# Mutating an antibody Fv against a bacterial peptidyl-prolyl cis-trans isomerase

Target, a bacterial peptidyl-prolyl cis-trans isomerase: MVVPTTPAPTSMEVADLIKGTGTVLKTGDKFTAQYVLADYASHNDLQSSWSQGGFSATLSTGNLIAGWVKGLPGMKVGGRRELIIPPSLAYGAAGQSGIPGNDTLVFIVDLLKIG

Starting Fv, numbered sequentially along each chain: VH: EVQLQQSGAELVKPGASVKLSCTASGFSITDYYMHWVKQRPEQGLEWIGRIDAEDGETKYDPKFQGKATITADTSSNTAYLQLSSLTSEDTAVYYCARIYRDAYWGQGTTLTVSS VL: DIVLTQSQKFMSTSVGDRVSVTCKASQNIYEFLAWYQQKPGQSPKALIYSASNRQSGVPDRFTGSGSGTDFTLTISNVQSEDLAEYFCQQDGSRLLTFGGGTKLEIK

The predicted pose of the binder on its target:
């Protein structure tokens, strides 16, 4: 995972690496994506969907971390988006299995399909 | 079919500015990032930057900050590269490209900076 | 910036041979690498995206492999029209970067 060397941002950052050409993703949509996840501070790779052929979900609170729900709308199918997500919009102080508490996360998300 | 047609060769004096053009056919430049790339003999390909013509957002390699300005005119489906304060180091072939997963390149514009 | 290094600037081969062009990234870029061909006097043409996917219209003899930091473009059964320079490019960061290129000569 490509992780910036600058200090972790205090608010979420969103940057498109590849502009998509297809249907626009909206909050509430069912979608399929590929992603990679790294820890900002350590630069360690934490998770990836590539080995499992992708990840499908509904873009809503309760299914996904707040950073995805806030950061993915507006992506078009075929696009690649980088999200740098502070812990307040991810797993907070508690963390999750394999993700330490108070971690800033770096995602790269390829949107494959909506519906 | 996708085509990128670039403006003709330029011969300019040091200290001047130049504006190169790239007109797209077969797609709208609002749907894809439009990239500019510099190529010198023995120097390979150097990414200058890109524009999202939909909202005018640009990104540049730091080496080209202050040297290059990328703009777009959606009504003519044309992207532009302006280079300022020209020196002999700016003598090169300049390509525009639509880089998504597939890629399409213009034919290149030769710029010669000579006293 | 992610630096892409193509350690061999020139390679020589013969029609019918198998040749491999390598690209090394300065950081893990997973599969976010493309390969381009530039024939003399022409603009670059895309061959491979996402490390191993051939772009439509590219012959089967071109294959991409690798992930992470080490990537390879393999040309099987080299043809005379494969005389070109080959570049890698990464799109796993906010700034795109290119490898320095490998010029393939056909004897």

All structures and binding effects described here were predicted by computation, not measured.

## 1. Heavy Glu54Tyr

Heavy Glu54, in CDR-H2, formed salt bridges with target Lys19 and Lys76. Changing it to tyrosine was expected to hurt, so the starting Fv remained the working design. The ring only grazed Lys19, probably a poor exchange for a carboxylate beside two lysines.

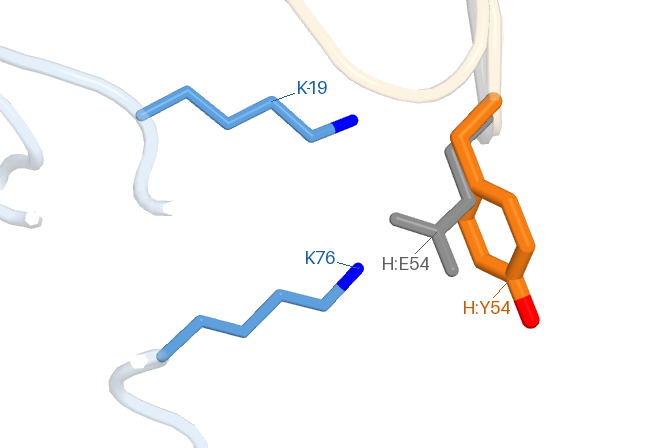
Heavy Glu54Tyr, with the old side chain gray, the new one orange, and target Lys19 and Lys76 blue. These views use one predicted model apiece and draw its polar contacts as dashes; only those that persist from model to model count as bonds in the text.

## 2. Light Phe32Leu

Leucine replaced light Phe32, a CDR-L1 residue lying against target Trp50, Arg80 and Ile108. The mutation was expected to hurt and was dropped. Leucine still reached Trp50 and Arg80 but not Ile108, and light Tyr30 lost its hydrogen bond to target Asp45. A broad aromatic ring may span this patch better.

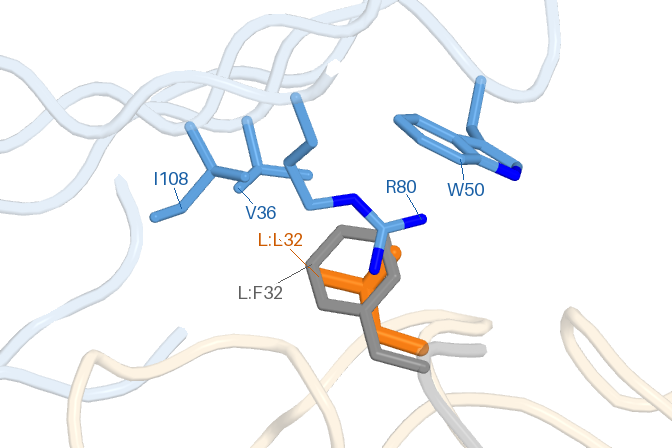
Light Phe32Leu with target Val36, Trp50, Arg80 and Ile108.

## 3. Heavy Arg101Tyr

In CDR-H3, heavy Arg101 paired with target Asp110 and hydrogen-bonded to the Gly78 backbone, but sat near the target's positive Arg80. Tyrosine was expected to make little difference and was not adopted. It kept the Gly78 bond and leaned against target Ile18. Added packing and relief from repulsion may have offset the lost salt bridge.

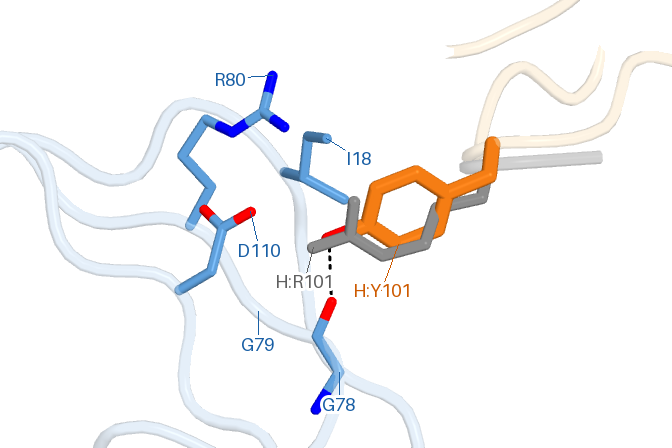
Heavy Arg101Tyr with target Ile18, Gly78, Arg80 and Asp110.

## 4. Light Asn28Phe and Phe32Val

This step altered two CDR-L1 residues. Light Asn28 hydrogen-bonded to target Asp45 and, backbone to backbone, to Met1, while light Phe32 covered target Trp50, Arg80 and Ile108. Expected to hurt badly, the pair was discarded. The Fv could no longer be placed reliably on the target. Losing both a polar contact and the ring at position 32 is a plausible cause, but their shares could not be separated.

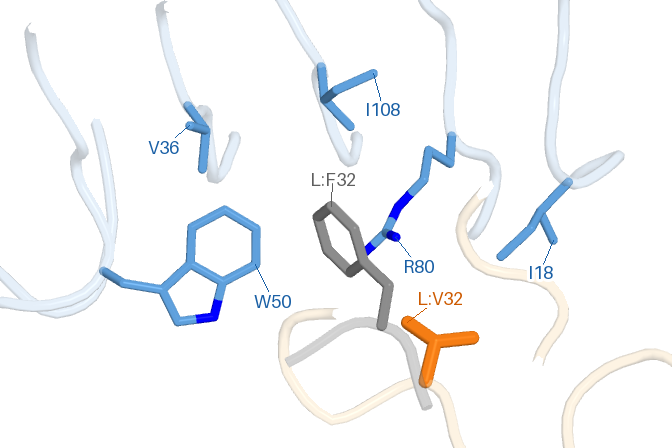
Light Phe32Val with target Val36, Trp50, Arg80 and Ile108.

## 5. Light Glu31His

Light Glu31, in CDR-L1, only brushed target Trp50. Histidine here was expected to help, and it entered the working design. The new ring settled against Trp50, while neighbouring light Phe32 traded that contact for target Val36. An imidazole probably suits the tryptophan's flat surface better than a carboxylate, which prefers to stay hydrated.

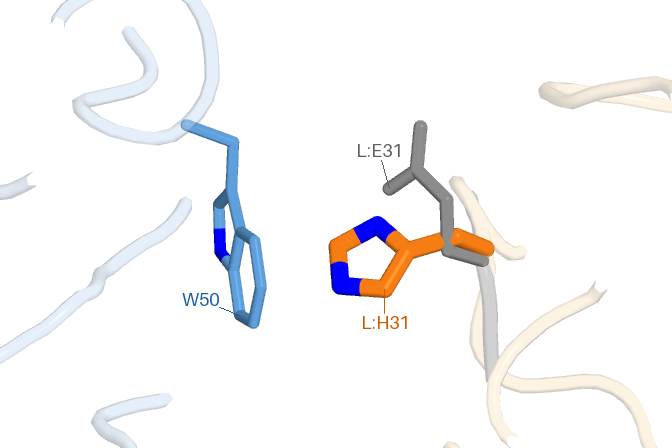
Light Glu31His with target Trp50.

## 6. Heavy Glu54Val and light Gln27Val

Valines replaced heavy Glu54, the partner of target Lys19 and Lys76, and light Gln27, a CDR-L1 residue without a lasting target contact. Predicted binding hardly moved, and neither was kept. Heavy Val54 merely skimmed Lys19, as light Val27 did target Met1 and Val2. The contacts did not explain why losing the salt bridges was tolerated here but not in step 1.

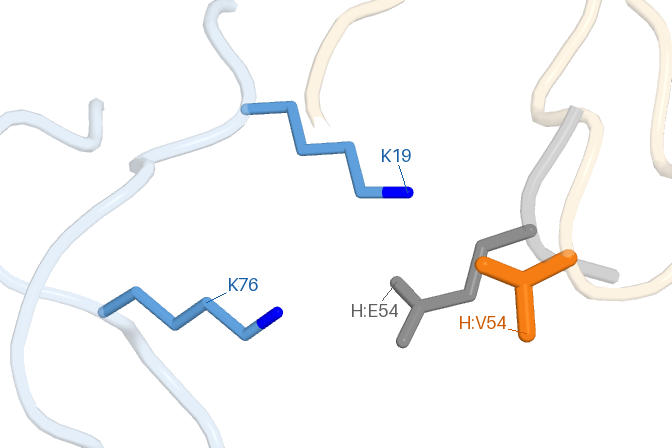
Heavy Glu54Val with target Lys19 and Lys76.

## 7. Heavy Tyr33Phe and light Asp91Leu

Heavy Tyr33, in CDR-H1, rested on target Ile18 and Lys19. Light Asp91, in CDR-L3, held target Arg80 through a salt bridge and a backbone hydrogen bond. Together, the two mutations were expected to help, and both joined light His31 in the working design.

Heavy Phe33 lay along target Asp16, Leu17, Ile18 and Lys19. Light Leu91 gave up the salt bridge but kept its backbone bond and reached Ile18. Fuller nonpolar coverage around Ile18 may explain the gain, though neither mutation was tested alone.

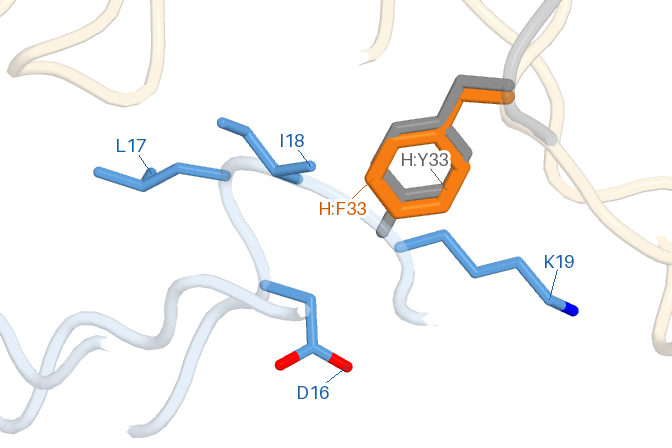
Heavy Tyr33Phe with target Asp16, Leu17, Ile18 and Lys19.

## 8. Light Phe32Tyr and Leu96Phe

Light Phe32 now touched target Arg80 and Ile108, while light Leu96, in CDR-L3, had no consistent target partner. Mutating both was expected neither to help nor to hurt, so the working design stood. Light Tyr32 added contact with target Trp50 and a hydrogen bond to Asp110, and light Phe96 met target Ile18. However, heavy Arg101 lost its hold on target Ile18 and Gly78, perhaps cancelling those gains.

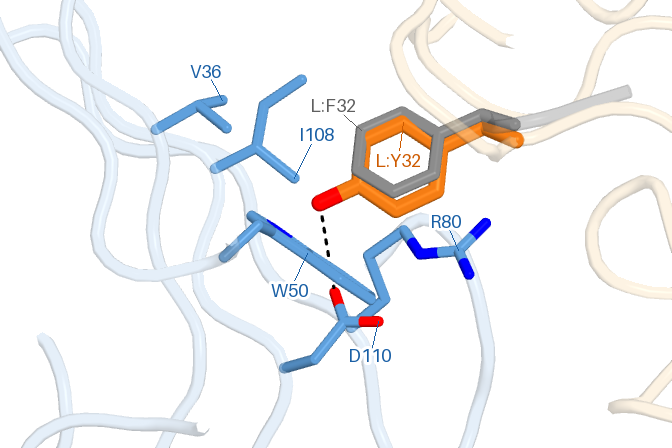
Light Phe32Tyr with target Trp50, Arg80, Ile108 and Asp110.

## 9. Heavy Phe33Asp

Aspartate replaced the heavy Phe33 ring that spanned target Asp16 to Lys19. This was expected to hurt and was not retained. Only a glancing contact with Lys19 survived. The short, charged side chain probably could not cover target Leu17 and Ile18, and Asp16 may have repelled it.

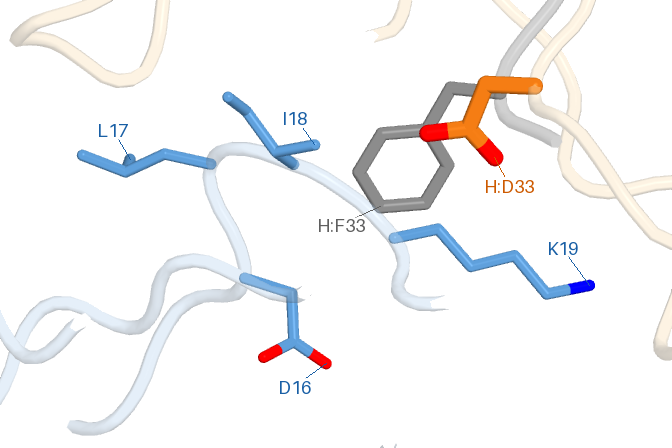
Heavy Phe33Asp with target Asp16, Leu17, Ile18 and Lys19.

## 10. Heavy Tyr100Gly and light Phe32Tyr

Heavy Tyr100, in CDR-H3, pressed against target Ile18 and Gly78 and hydrogen-bonded to the latter's backbone. Light Phe32 contacted target Arg80 and Ile108. The double mutation was expected to hurt and was set aside.

Light Tyr32 picked up target Trp50, but heavy Gly100 scarcely reached Ile18, and heavy Arg101 lost its Ile18 and Gly78 contacts. Glycine, which removes packing and can loosen a loop, seemed the likelier cause, since light Tyr32 had been tolerated in step 8, albeit with a different partner.

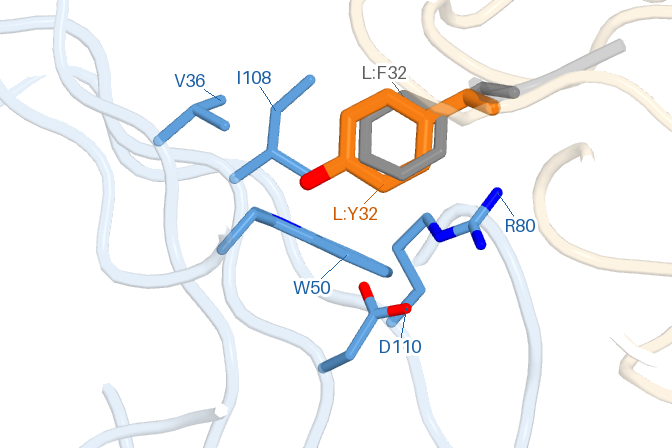
Light Phe32Tyr with target Val36, Trp50, Arg80 and Ile108.

## 11. Light Gln27Met

Light Gln27 lay at the fringe of target Met1, Val2 and Val3. No real change was expected from methionine, and glutamine stayed. Methionine found no stable partner, and light Ile2, Asn28 and Tyr30 lost contacts with the target's first two residues. This suggested that the target's N-terminus contributed little.

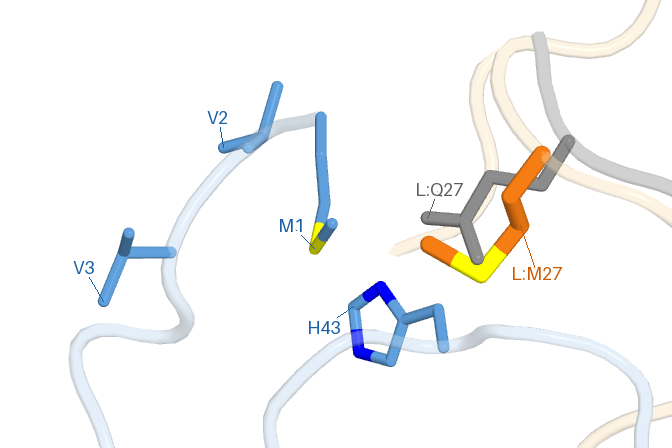
Light Gln27Met with target Met1, Val2, Val3 and His43.

## 12. Heavy Phe33Glu and light Ser93Ile

Heavy Phe33 covered target Asp16 to Lys19, and light Ser93, in CDR-L3, touched target Val2. Replacing them with glutamate and isoleucine was expected to hurt severely, and the pair was rejected. No dependable bound structure emerged. Step 9 made the acid at heavy position 33 a reasonable suspect, although isoleucine could have contributed.

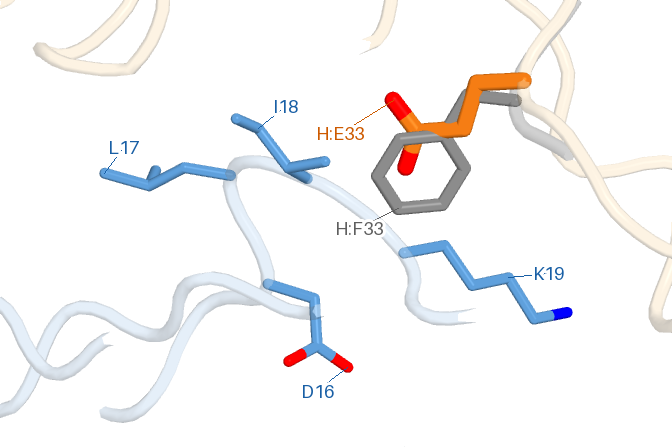
Heavy Phe33Glu with target Asp16, Leu17, Ile18 and Lys19.

## 13. Heavy Asp52Ile

Heavy Asp52, in CDR-H2, sat against target Lys19 and formed a salt bridge with it. Isoleucine was expected to hurt greatly, so aspartate remained. The new side chain made only faint contact with Lys19, and heavy Glu54 lost its bridge to target Lys76. A branched hydrocarbon likely deprived Lys19 of a close countercharge and disturbed the neighbouring pairing too.

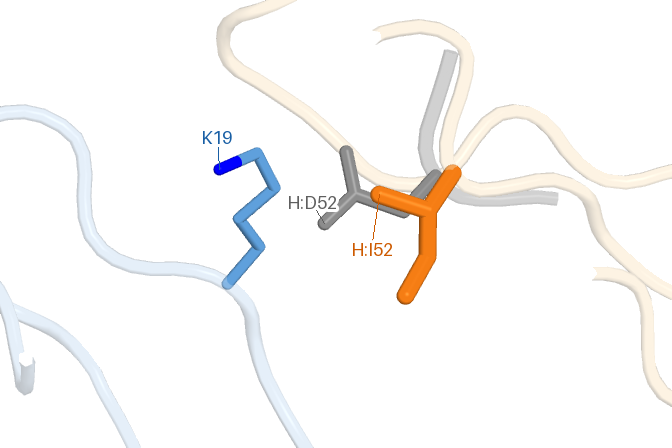
Heavy Asp52Ile with target Lys19.

## 14. Heavy Tyr100Asn

Asparagine replaced heavy Tyr100, which contacted target Ile18 and Gly78. The expected effect was neutral, leaving the working design unchanged. Asparagine still met Ile18 and hydrogen-bonded to the backbone of target Lys19 instead of Gly78. Apparently a smaller side chain could serve if it supplied both packing and a hydrogen bond.

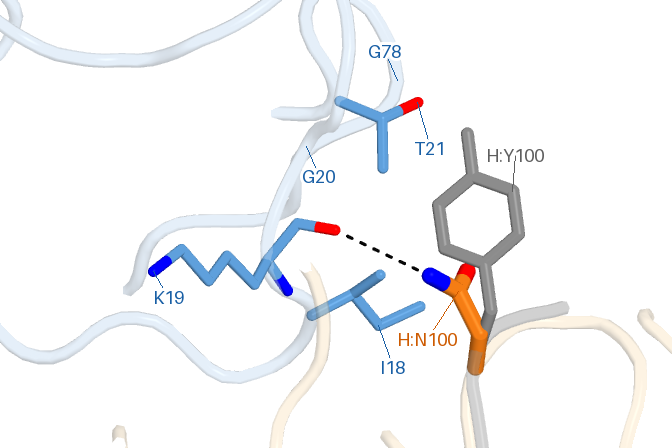
Heavy Tyr100Asn with target Ile18, Lys19 and Gly78.

## 15. Heavy Phe33His

Heavy Phe33, lying along target Asp16 to Lys19, became histidine. Binding was expected to stay about level, and phenylalanine was retained. Histidine touched Asp16 and Lys19 but not Leu17 or Ile18. Set beside step 9, this suggested that a flat, largely uncharged ring mattered more than each individual contact.

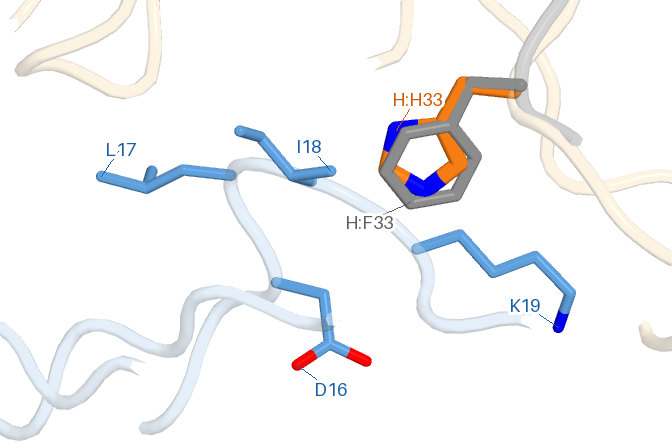
Heavy Phe33His with target Asp16, Leu17, Ile18 and Lys19.

## The final design and what the target wants

The best predicted design combined light Glu31His, heavy Tyr33Phe and light Asp91Leu. Its interface was modelled confidently, and it was expected to bind better than the starting Fv.

Final sequence: VH: EVQLQQSGAELVKPGASVKLSCTASGFSITDYFMHWVKQRPEQGLEWIGRIDAEDGETKYDPKFQGKATITADTSSNTAYLQLSSLTSEDTAVYYCARIYRDAYWGQGTTLTVSS VL: DIVLTQSQKFMSTSVGDRVSVTCKASQNIYHFLAWYQQKPGQSPKALIYSASNRQSGVPDRFTGSGSGTDFTLTISNVQSEDLAEYFCQQLGSRLLTFGGGTKLEIK

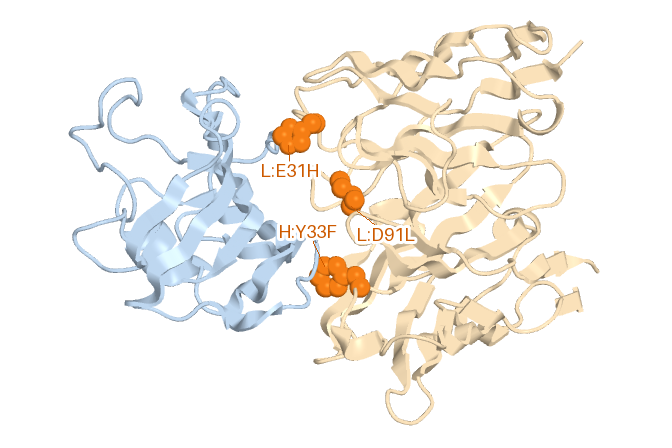
The final complex, with the target pale blue, the binder pale orange and the mutated side chains as orange spheres.

The predictions favored an acid facing target Lys19, above all heavy Asp52, with mixed evidence for heavy Glu54. Around target Ile18 they favored a ring at heavy 33, with phenylalanine there paired with leucine at light 91, and side chains able to pack and hydrogen-bond at heavy 100 and 101. In CDR-L1 they preferred histidine at light 31 against target Trp50, and an aromatic residue at light 32 across target Arg80 and Ile108.

They offered little reward for changing light 27, near the target's N-terminus. They argued against an acid at heavy 33, isoleucine at heavy 52, tyrosine at heavy 54, a smaller aliphatic residue at light 32 and, less certainly, glycine at heavy 100.